Engineer: The target is an outer membrane protein beta-barrel domain from Aquimarina: MKKLFFVLSIIISVSQLQAQDIPENAIGIRLSEGVIGDEGFGPEITYQRQIISEHNRIDANLGFKTNSFISTYRGGVFFHWTYNIWDKLNWFAGPGLGAGYIDFKTRYLGFNVVSVDRDSEFFPYIGADFGVDYRFDFPLQVAFSIRPTFDIHDIDRPNGFRDVDNTGVNVGISARYTF

The starting design is a 67-residue minibinder: DIKELAKELIKKFPEFVKVFIKLKKAKDDDDDDDEIEELRKELKALTRELVRLMFRLFFATMKENAQ

Folding the sequences together gives this model.
């Protein structure tokens, strides 16, 4: 029998110690896809911290989406009200705000030099977060969420780029380590 | 019943994850546009079902807690 079994025993023991307390923190990844206007696959790093009470938390997130024509980077902070539905299943909802940065990839448009000389642009946004999470007996949280956003900018949509719309709704799945 | 709705949501989630990942792969592999659009339609349908379950659970939870 290998050192692997010994290491697993230590991990299980530490996990049992953590199971005595309600974790205040969670860090992980959300993967999203736009369903309205915000089309494109977008990974993000997400950190949640319980604040005020066990029914309130902040979700800070930082992510990006990229395609042949643009890259969009977003950071945001969302406030969640949480409610236990049943057993380990909870739902959450709340408002948020953040900022984004759109970087246009003129090289991909341009065999021709005029493929735009578009300036990159920062923009603030507001949004909301709705979803459900499942908190396991070990330090794992998984979630499903819907995030409508409204971007505050005047960027023109070149050639039907839907990824620059002001309004978007994305759906995502998340996994977070709780501690 | 809140319990039954919760079990239905938990059962539906893996199905959503499968379609989500298939769509990601199809886009990464530059698959046929018709195939990608079919996957997007399937994802939207699953999203609609999950959202419906989520809000039904929310309102059921609020009603029970308002007693």
């Amino acid at each position: 029998m290998k050192k692997l079994f010994f290491v697993l025993s230590i991990i299980i023991s530490v996990s049992q110690l953590q199971a005595q307390d309600i974790p205040e923190n969670a860090i992980g990844i959300r993967l999203s896809e736009g369903v309205i206007g915000d089309e494109g696959f977008g990974p993000e790093i997400t950190y949640q911290r319980q604040i005020i009470s066990e029914h309130n938390r902040i979700d800070a997130n930082l992510g990006f989406k990229t395609n042949s024509f643009i890259s969009t980077y977003r950071g945001g902070v969302f406030f969640h009200w949480t409610y236990n539905i049943w057993d380990k299943l909870n739902w959450f909802a709340g408002p948020g705000l953040g900022a984004g940065y759109i970087d246009f990839k003129t090289r991909y448009l341009g065999f021709n030099v005029v493929s735009v000389d578009r300036d990159s642009e920062f923009f603030p946004y507001i949004g909301a977060d709705f979803g459900v999470d499942y908190r396991f007996d070990f330090p794992l949280q998984v979630a499903f969420s819907i995030r409508p956003t409204f971007d505050i900018h005047d960027i023109d949509r070149p050639n039907g780029f839907r990824d620059v719309d002001n309004t978007g709704v994305n759906v995502g799945i998340s996994a977070r380590y709780t501690f | 019943d809140i319990k039954e709705l919760a079990k239905e949501l938990i059962k539906k989630f893996p199905e959503f994850v499968k379609v989500f990942i298939k769509l990601k792969k199809a886009k990464d592999d530059d698959d046929d546009d018709d195939e990608i659009e079919e996957l997007r339609k399937e994802l939207k349908a699953l999203t609609r079902e999950l959202v419906r379950l989520m809000f039904r659970l929310f309102f059921a939870t609020m009603k029970e807690n308002a007693q």

How does it sit?

Analyst: Two helices lie across the target's largely hydrophobic strands. Helix 1 runs from the target's Ile85 and Trp86, past Phe144 and Ile173, to Glu33 and Phe41. Helix 2 returns alongside it toward Trp91 and Tyr83. All structures and outcomes here are computed predictions, not measurements.

Engineer: What affinity change is expected for L9F/K11E/T47K?

Analyst: A decrease, with no reliable pose. In the starting design, our first template, Leu9 touches the target's Val132, Thr47 touches its Val171, and Lys11 has no steady partner. Lysine's charge may suit the Val171 surface poorly, but the three effects can't be separated.

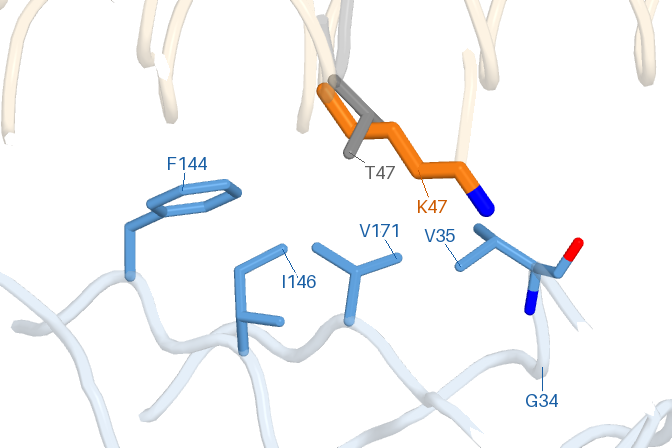
T47K laid onto the earlier pose near the target's Val35, Phe144 and Val171, with the old side chain gray, the new one orange and target residues blue. Throughout, dashed lines are the polar contacts of just the one model drawn; the text counts only contacts that most of the models share.

Engineer: Classify the predicted effect of K3L: enhancing, neutral or detrimental?

Analyst: Detrimental. Lys3 on helix 1 lies against the target's Trp86, and the mutant has no dependable placement. A long, positive side chain may suit that aromatic ring better than branched leucine does.

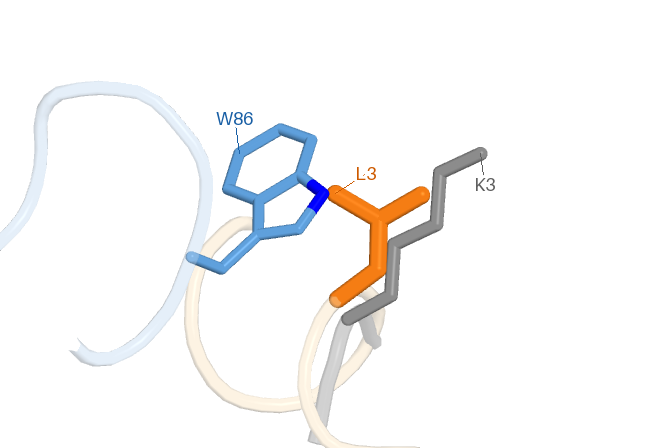
K3L laid onto the earlier pose beside the target's Trp86.

Engineer: Is predicted binding diminished in the V51D mutant?

Analyst: Yes, and the pose becomes uncertain. Val51 on helix 2 meets the target's Phe144 and Ile146. Aspartate would probably have to shed water there with nothing to offset its charge.

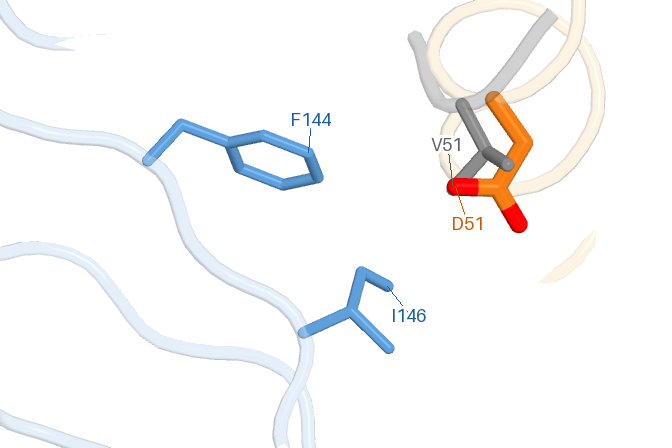
V51D laid onto the earlier pose by the target's Phe144 and Ile146.

Engineer: In your opinion, does E64R push modelled affinity up or down?

Analyst: Up, by a lot. Glu64, near the end of helix 2, has no lasting contact, whereas arginine hydrogen-bonds to the backbone of the target's Asn84 and Ile85. Arginine can donate to backbone carbonyls as glutamate cannot, which probably anchors this end. This mutant becomes the template.

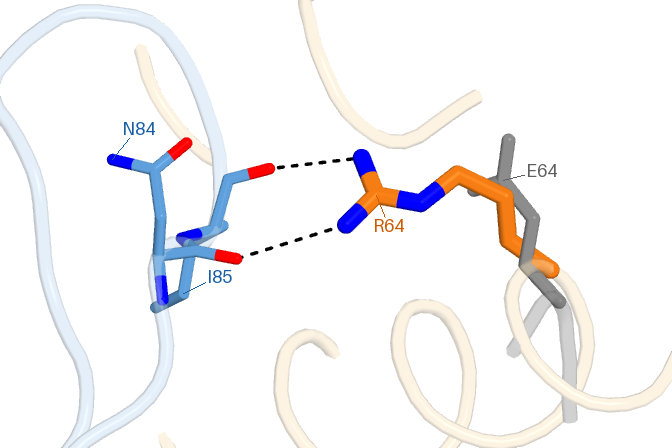
E64R with the target's Asn84 and Ile85.

Engineer: Rate I2V/L43I/F58K for predicted binding.

Analyst: Very harmful, most likely, and no convincing pose emerges. In the template, Ile2, Leu43 and Phe58 touch the target's Ile85, Glu33 and Trp91, respectively. Replacing a ring with a charge is the most drastic change, but any of the three could contribute.

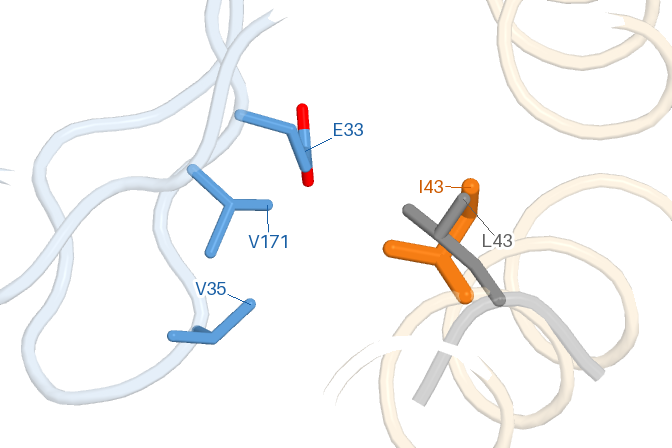
L43I near the target's Glu33, Val35 and Val171.

Engineer: How is affinity expected to change with K24R/L43R/M54R?

Analyst: It falls sharply, despite new polar contacts. Arg24 keeps lysine's contact with the target's Phe41, and Arg43 forms a salt bridge with its Glu33. Arg54 hydrogen-bonds to the backbone of the target's Phe92 and Gly131, but lacks methionine's packing on Phe130 and backbone bond to Trp91.

Elsewhere, the binder's Phe16 loses the target's Val171, while its Leu23 and Arg40 both lose Glu33. The new bonds may not repay burying a charge, though no mutation is isolated.

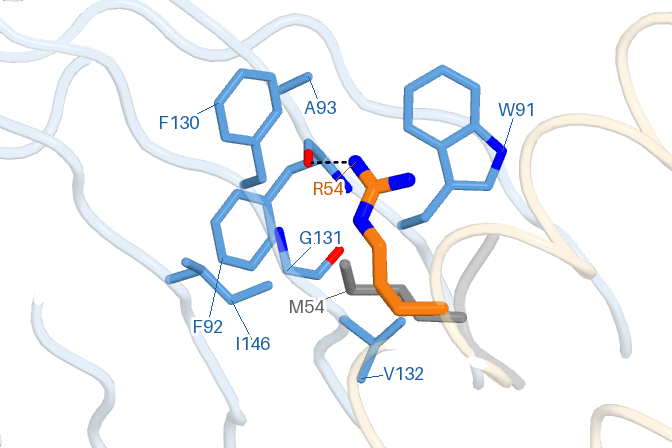
M54R among the target's Trp91, Phe92, Phe130, Gly131 and Val132.

Engineer: Would you class T61S as enhancing, neutral or detrimental in the model?

Analyst: Strongly detrimental. Thr61 on helix 2 only grazes the target's Asn84 and Ile85, and serine grazes Tyr83 instead. The binder's Met54 also loses the target's Val132. Threonine's methyl may help seat the helix, but such light contacts don't fully explain the drop.

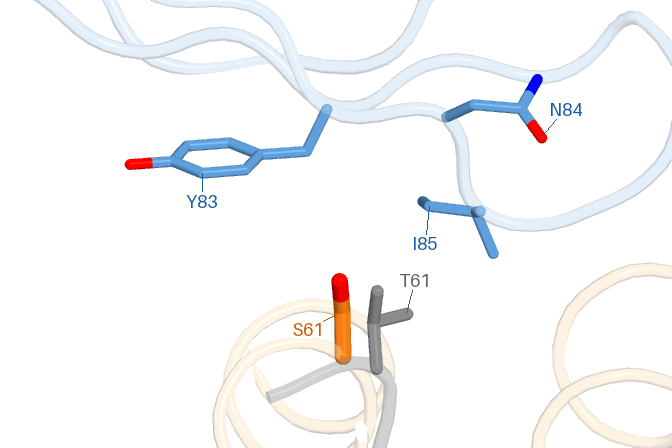
T61S beside the target's Tyr83, Asn84 and Ile85.

Engineer: Does M54D diminish predicted binding?

Analyst: Yes, severely, leaving no trustworthy pose. Met54 spreads over the target's Phe130, Gly131 and Val132. Glycine has no side chain, leaving room that flexible methionine can fill. Short, charged aspartate presumably cannot.

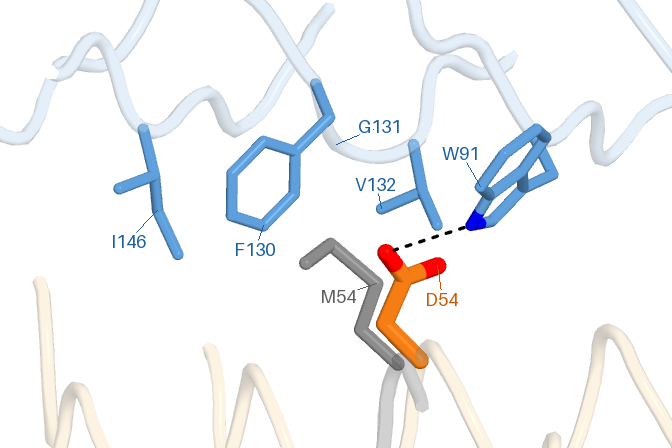
M54D near the target's Trp91, Phe130, Gly131 and Val132.

Engineer: Which way does I10L/F20M/V51T push computed affinity?

Analyst: Far down, and the binder's position is unresolved. In the template, Ile10 touches the target's Tyr134, and Val51 its Phe144 and Ile146. Phe20 spans the target's Leu31, Ser32, Glu33, Phe41 and Ile173. Losing that broad ring is a plausible cause, though an unproven one.

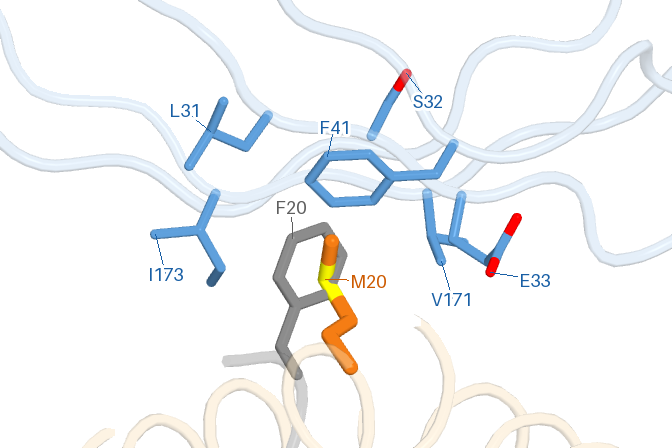
F20M among the target's Leu31, Ser32, Glu33, Phe41 and Ile173.

Engineer: How do you rate R40I for modelled binding?

Analyst: Most likely very harmful. Arg40 on helix 2 forms a salt bridge with the target's Glu33. Isoleucine cannot pair with that charge, which may be why the mutant finds no settled pose.

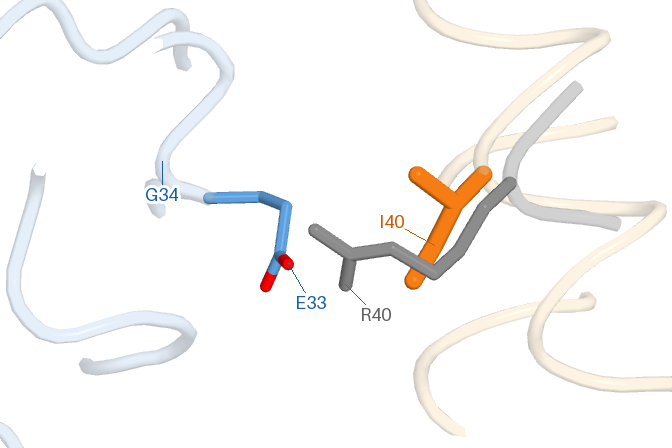
R40I near the target's Glu33 and Gly34.

Engineer: What is the expected affinity change for K7Q/F20E/L50K?

Analyst: A large decrease, without a credible pose. The template's Lys7 rests on the target's Trp86, and Leu50 on its Phe144. Two hydrophobic residues become charged, and Glu20 would sit near the target's like-charged Glu33. Any of these changes could hurt.

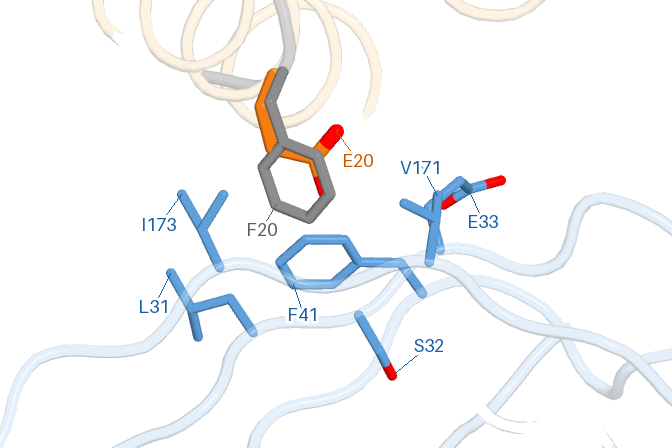
F20E laid onto the earlier pose by the target's Leu31, Glu33, Phe41 and Ile173.

Engineer: Classify the predicted effect of E38K/T61S/A66F.

Analyst: Strongly detrimental, with the placement in doubt. Neither Glu38 nor Ala66 on helix 2 holds a steady contact, and Thr61 just brushes the target's Asn84 and Ile85. T61S does badly alone, so it may be enough to account for this.

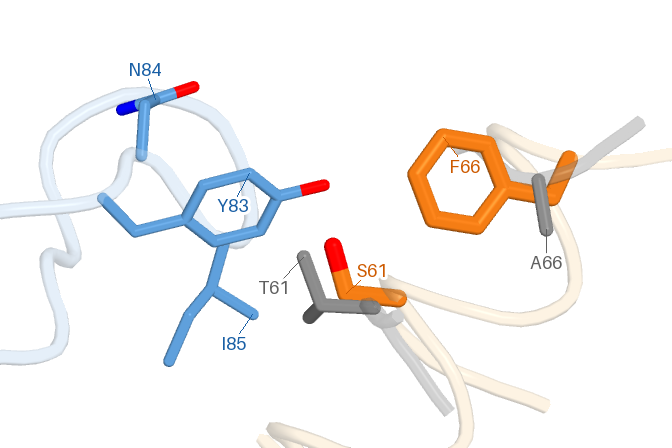
T61S and A66F with the target's Tyr83, Asn84 and Ile85.

Engineer: Is binding predicted to be diminished by F16M?

Analyst: Yes, greatly, and no firm pose remains. Phe16 on helix 1 covers the target's Phe144, Val171 and Ile173. Methionine is also hydrophobic, so the ring's breadth and rigidity seem to matter.

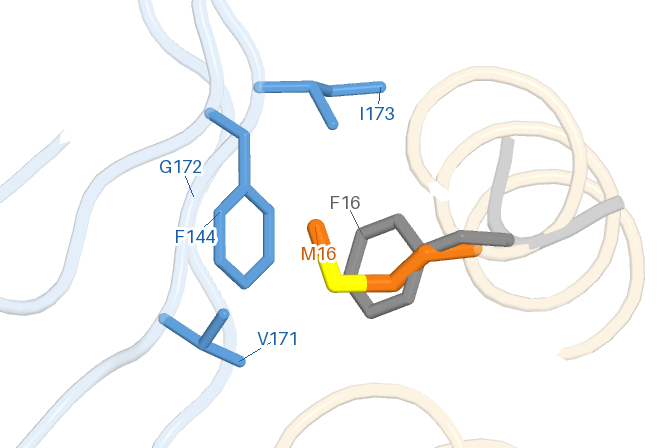
F16M laid onto the earlier pose by the target's Phe144, Val171 and Ile173.

Engineer: What's your view of L43F: predicted affinity up or down?

Analyst: Up. Leu43 on helix 2 touches only the target's Glu33, while phenylalanine also reaches Val35 and Val171. The binder's Phe55 picks up the target's Phe130, although Leu23 loses Glu33 and Val51 loses Ile146. The extra hydrophobic coverage apparently outweighs those losses, and L43F joins E64R in the template.

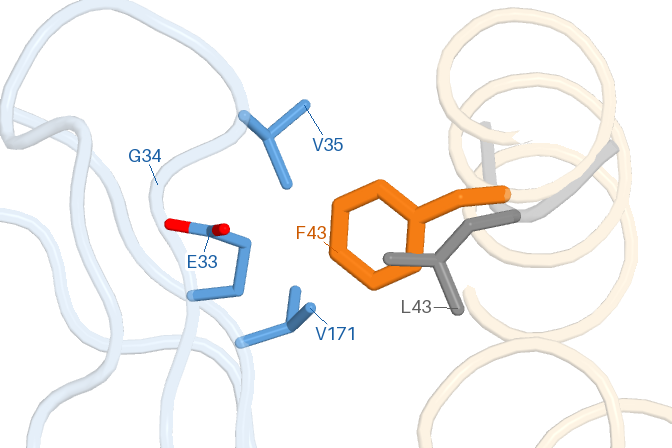
L43F with the target's Glu33, Val35 and Val171.

Engineer: Rate K3R as a change to predicted binding.

Analyst: Neutral, most likely. Arginine lies on the target's Trp86 as lysine does. Together with leucine's poorer showing, that suggests a long, positive side chain suits this spot. The template keeps Lys3.

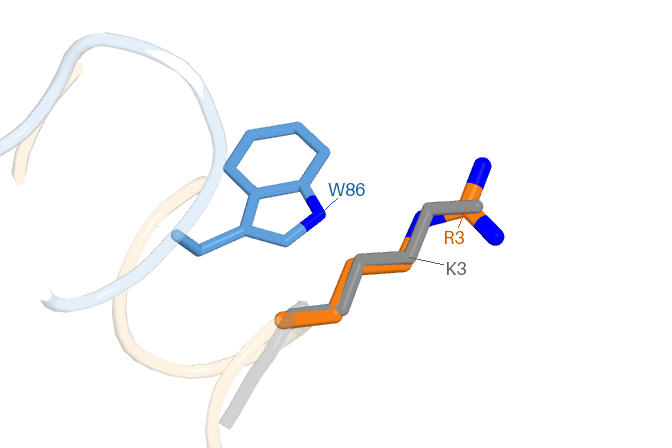
K3R beside the target's Trp86.

Engineer: What should we expect for affinity with L9F/V51T/F58M?

Analyst: An increase. Phe9 keeps leucine's contact with the target's Val132 and adds Phe144. Thr51 only skims the target's Phe144 and Ile146, where valine packed against Phe144. Met58 retains the target's Trp91 and adds Ala93, and the binder's Thr61 and Met62 now reach Trp91 too.

All three enter the template, with no way to apportion the credit. L9F and V51T each appear in an earlier losing mutant, so a failed combination doesn't condemn every member.

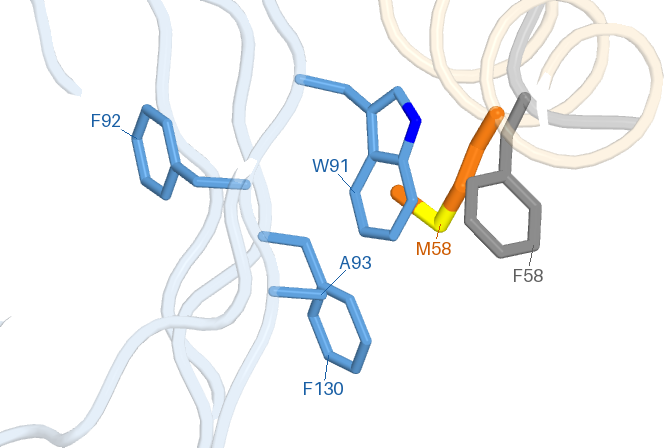
F58M near the target's Trp91, Ala93 and Phe130.

Engineer: Is I10M modelled as enhancing, neutral or detrimental?

Analyst: Neutral. Methionine keeps isoleucine's contacts with the target's Leu89 and Tyr134 and adds Trp86, while the binder's Met58 gains the target's Phe130. More contacts bring no clear benefit here, so Ile10 stays.

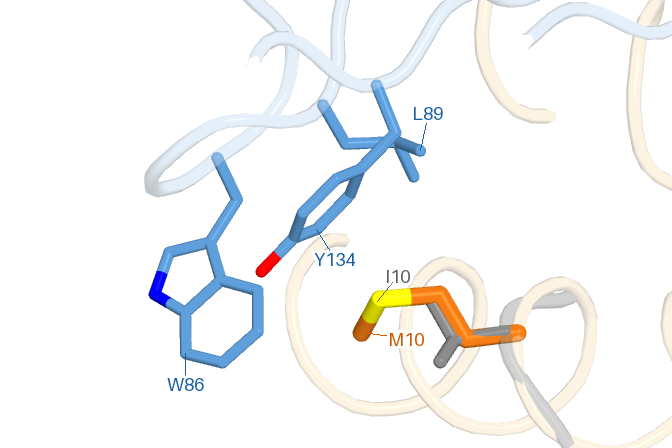
I10M among the target's Trp86, Leu89 and Tyr134.

Engineer: Does M58I diminish expected binding?

Analyst: No, it is about the same. Isoleucine holds the target's Trp91 but not Ala93. The binder's Met62 loses Trp91, while its Met54 gains the target's Ile146, so the changes may offset each other. Met58 stays.

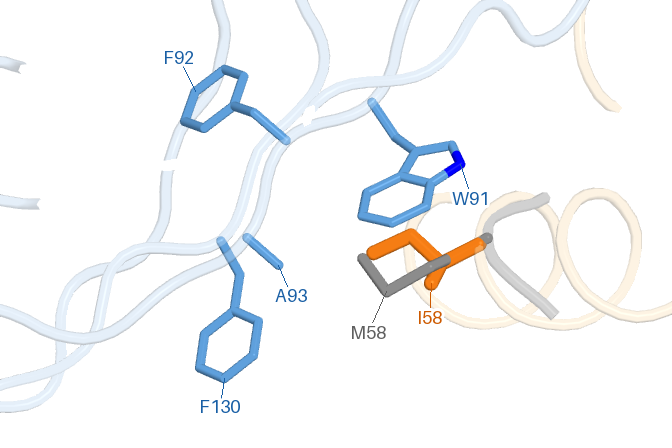
M58I near the target's Trp91, Ala93 and Phe130.

Engineer: Which design comes out best overall?

Analyst: The one carrying L9F/L43F/V51T/F58M/E64R, with a confidently modelled interface and far better predicted binding than the start: DIKELAKEFIKKFPEFVKVFIKLKKAKDDDDDDDEIEELRKEFKALTRELTRLMFRLMFATMKRNAQ

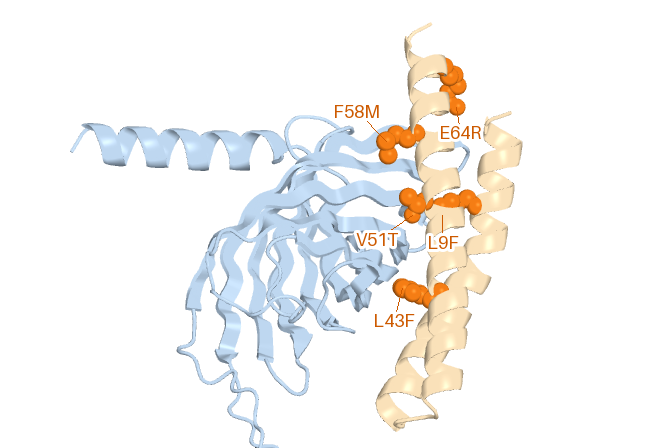
The final complex, with the target pale blue, the binder pale orange and the side chains that differ from the start as orange spheres.

Engineer: So what does this target want from a binder?

Analyst: The predictions favor a broad hydrophobic face with polar anchors at its ends. On helix 1, Phe9, Phe13, Phe16 and Phe20 cover the target's strands around Phe144 and Ile173, though only Phe16 is tested alone. On helix 2, they favor phenylalanine at 43 by the target's Val171, methionine at 54 over its Gly131, threonine rather than serine at 61, and a hydrophobic residue such as methionine or isoleucine at 58 against its Trp91.

At the ends, they favor arginine at 64 for the target's Asn84 and Ile85 backbone, lysine or arginine at 3 on its Trp86, and positive charge near its Glu33. The binder's Lys27 makes that salt bridge in the final model. Arg40 no longer does, although replacing it in an earlier template is costly.

They argue against charges in the hydrophobic middle, especially aspartate at binder positions 51 or 54, and against assuming that a conservative swap is safe or that an added contact is a gain.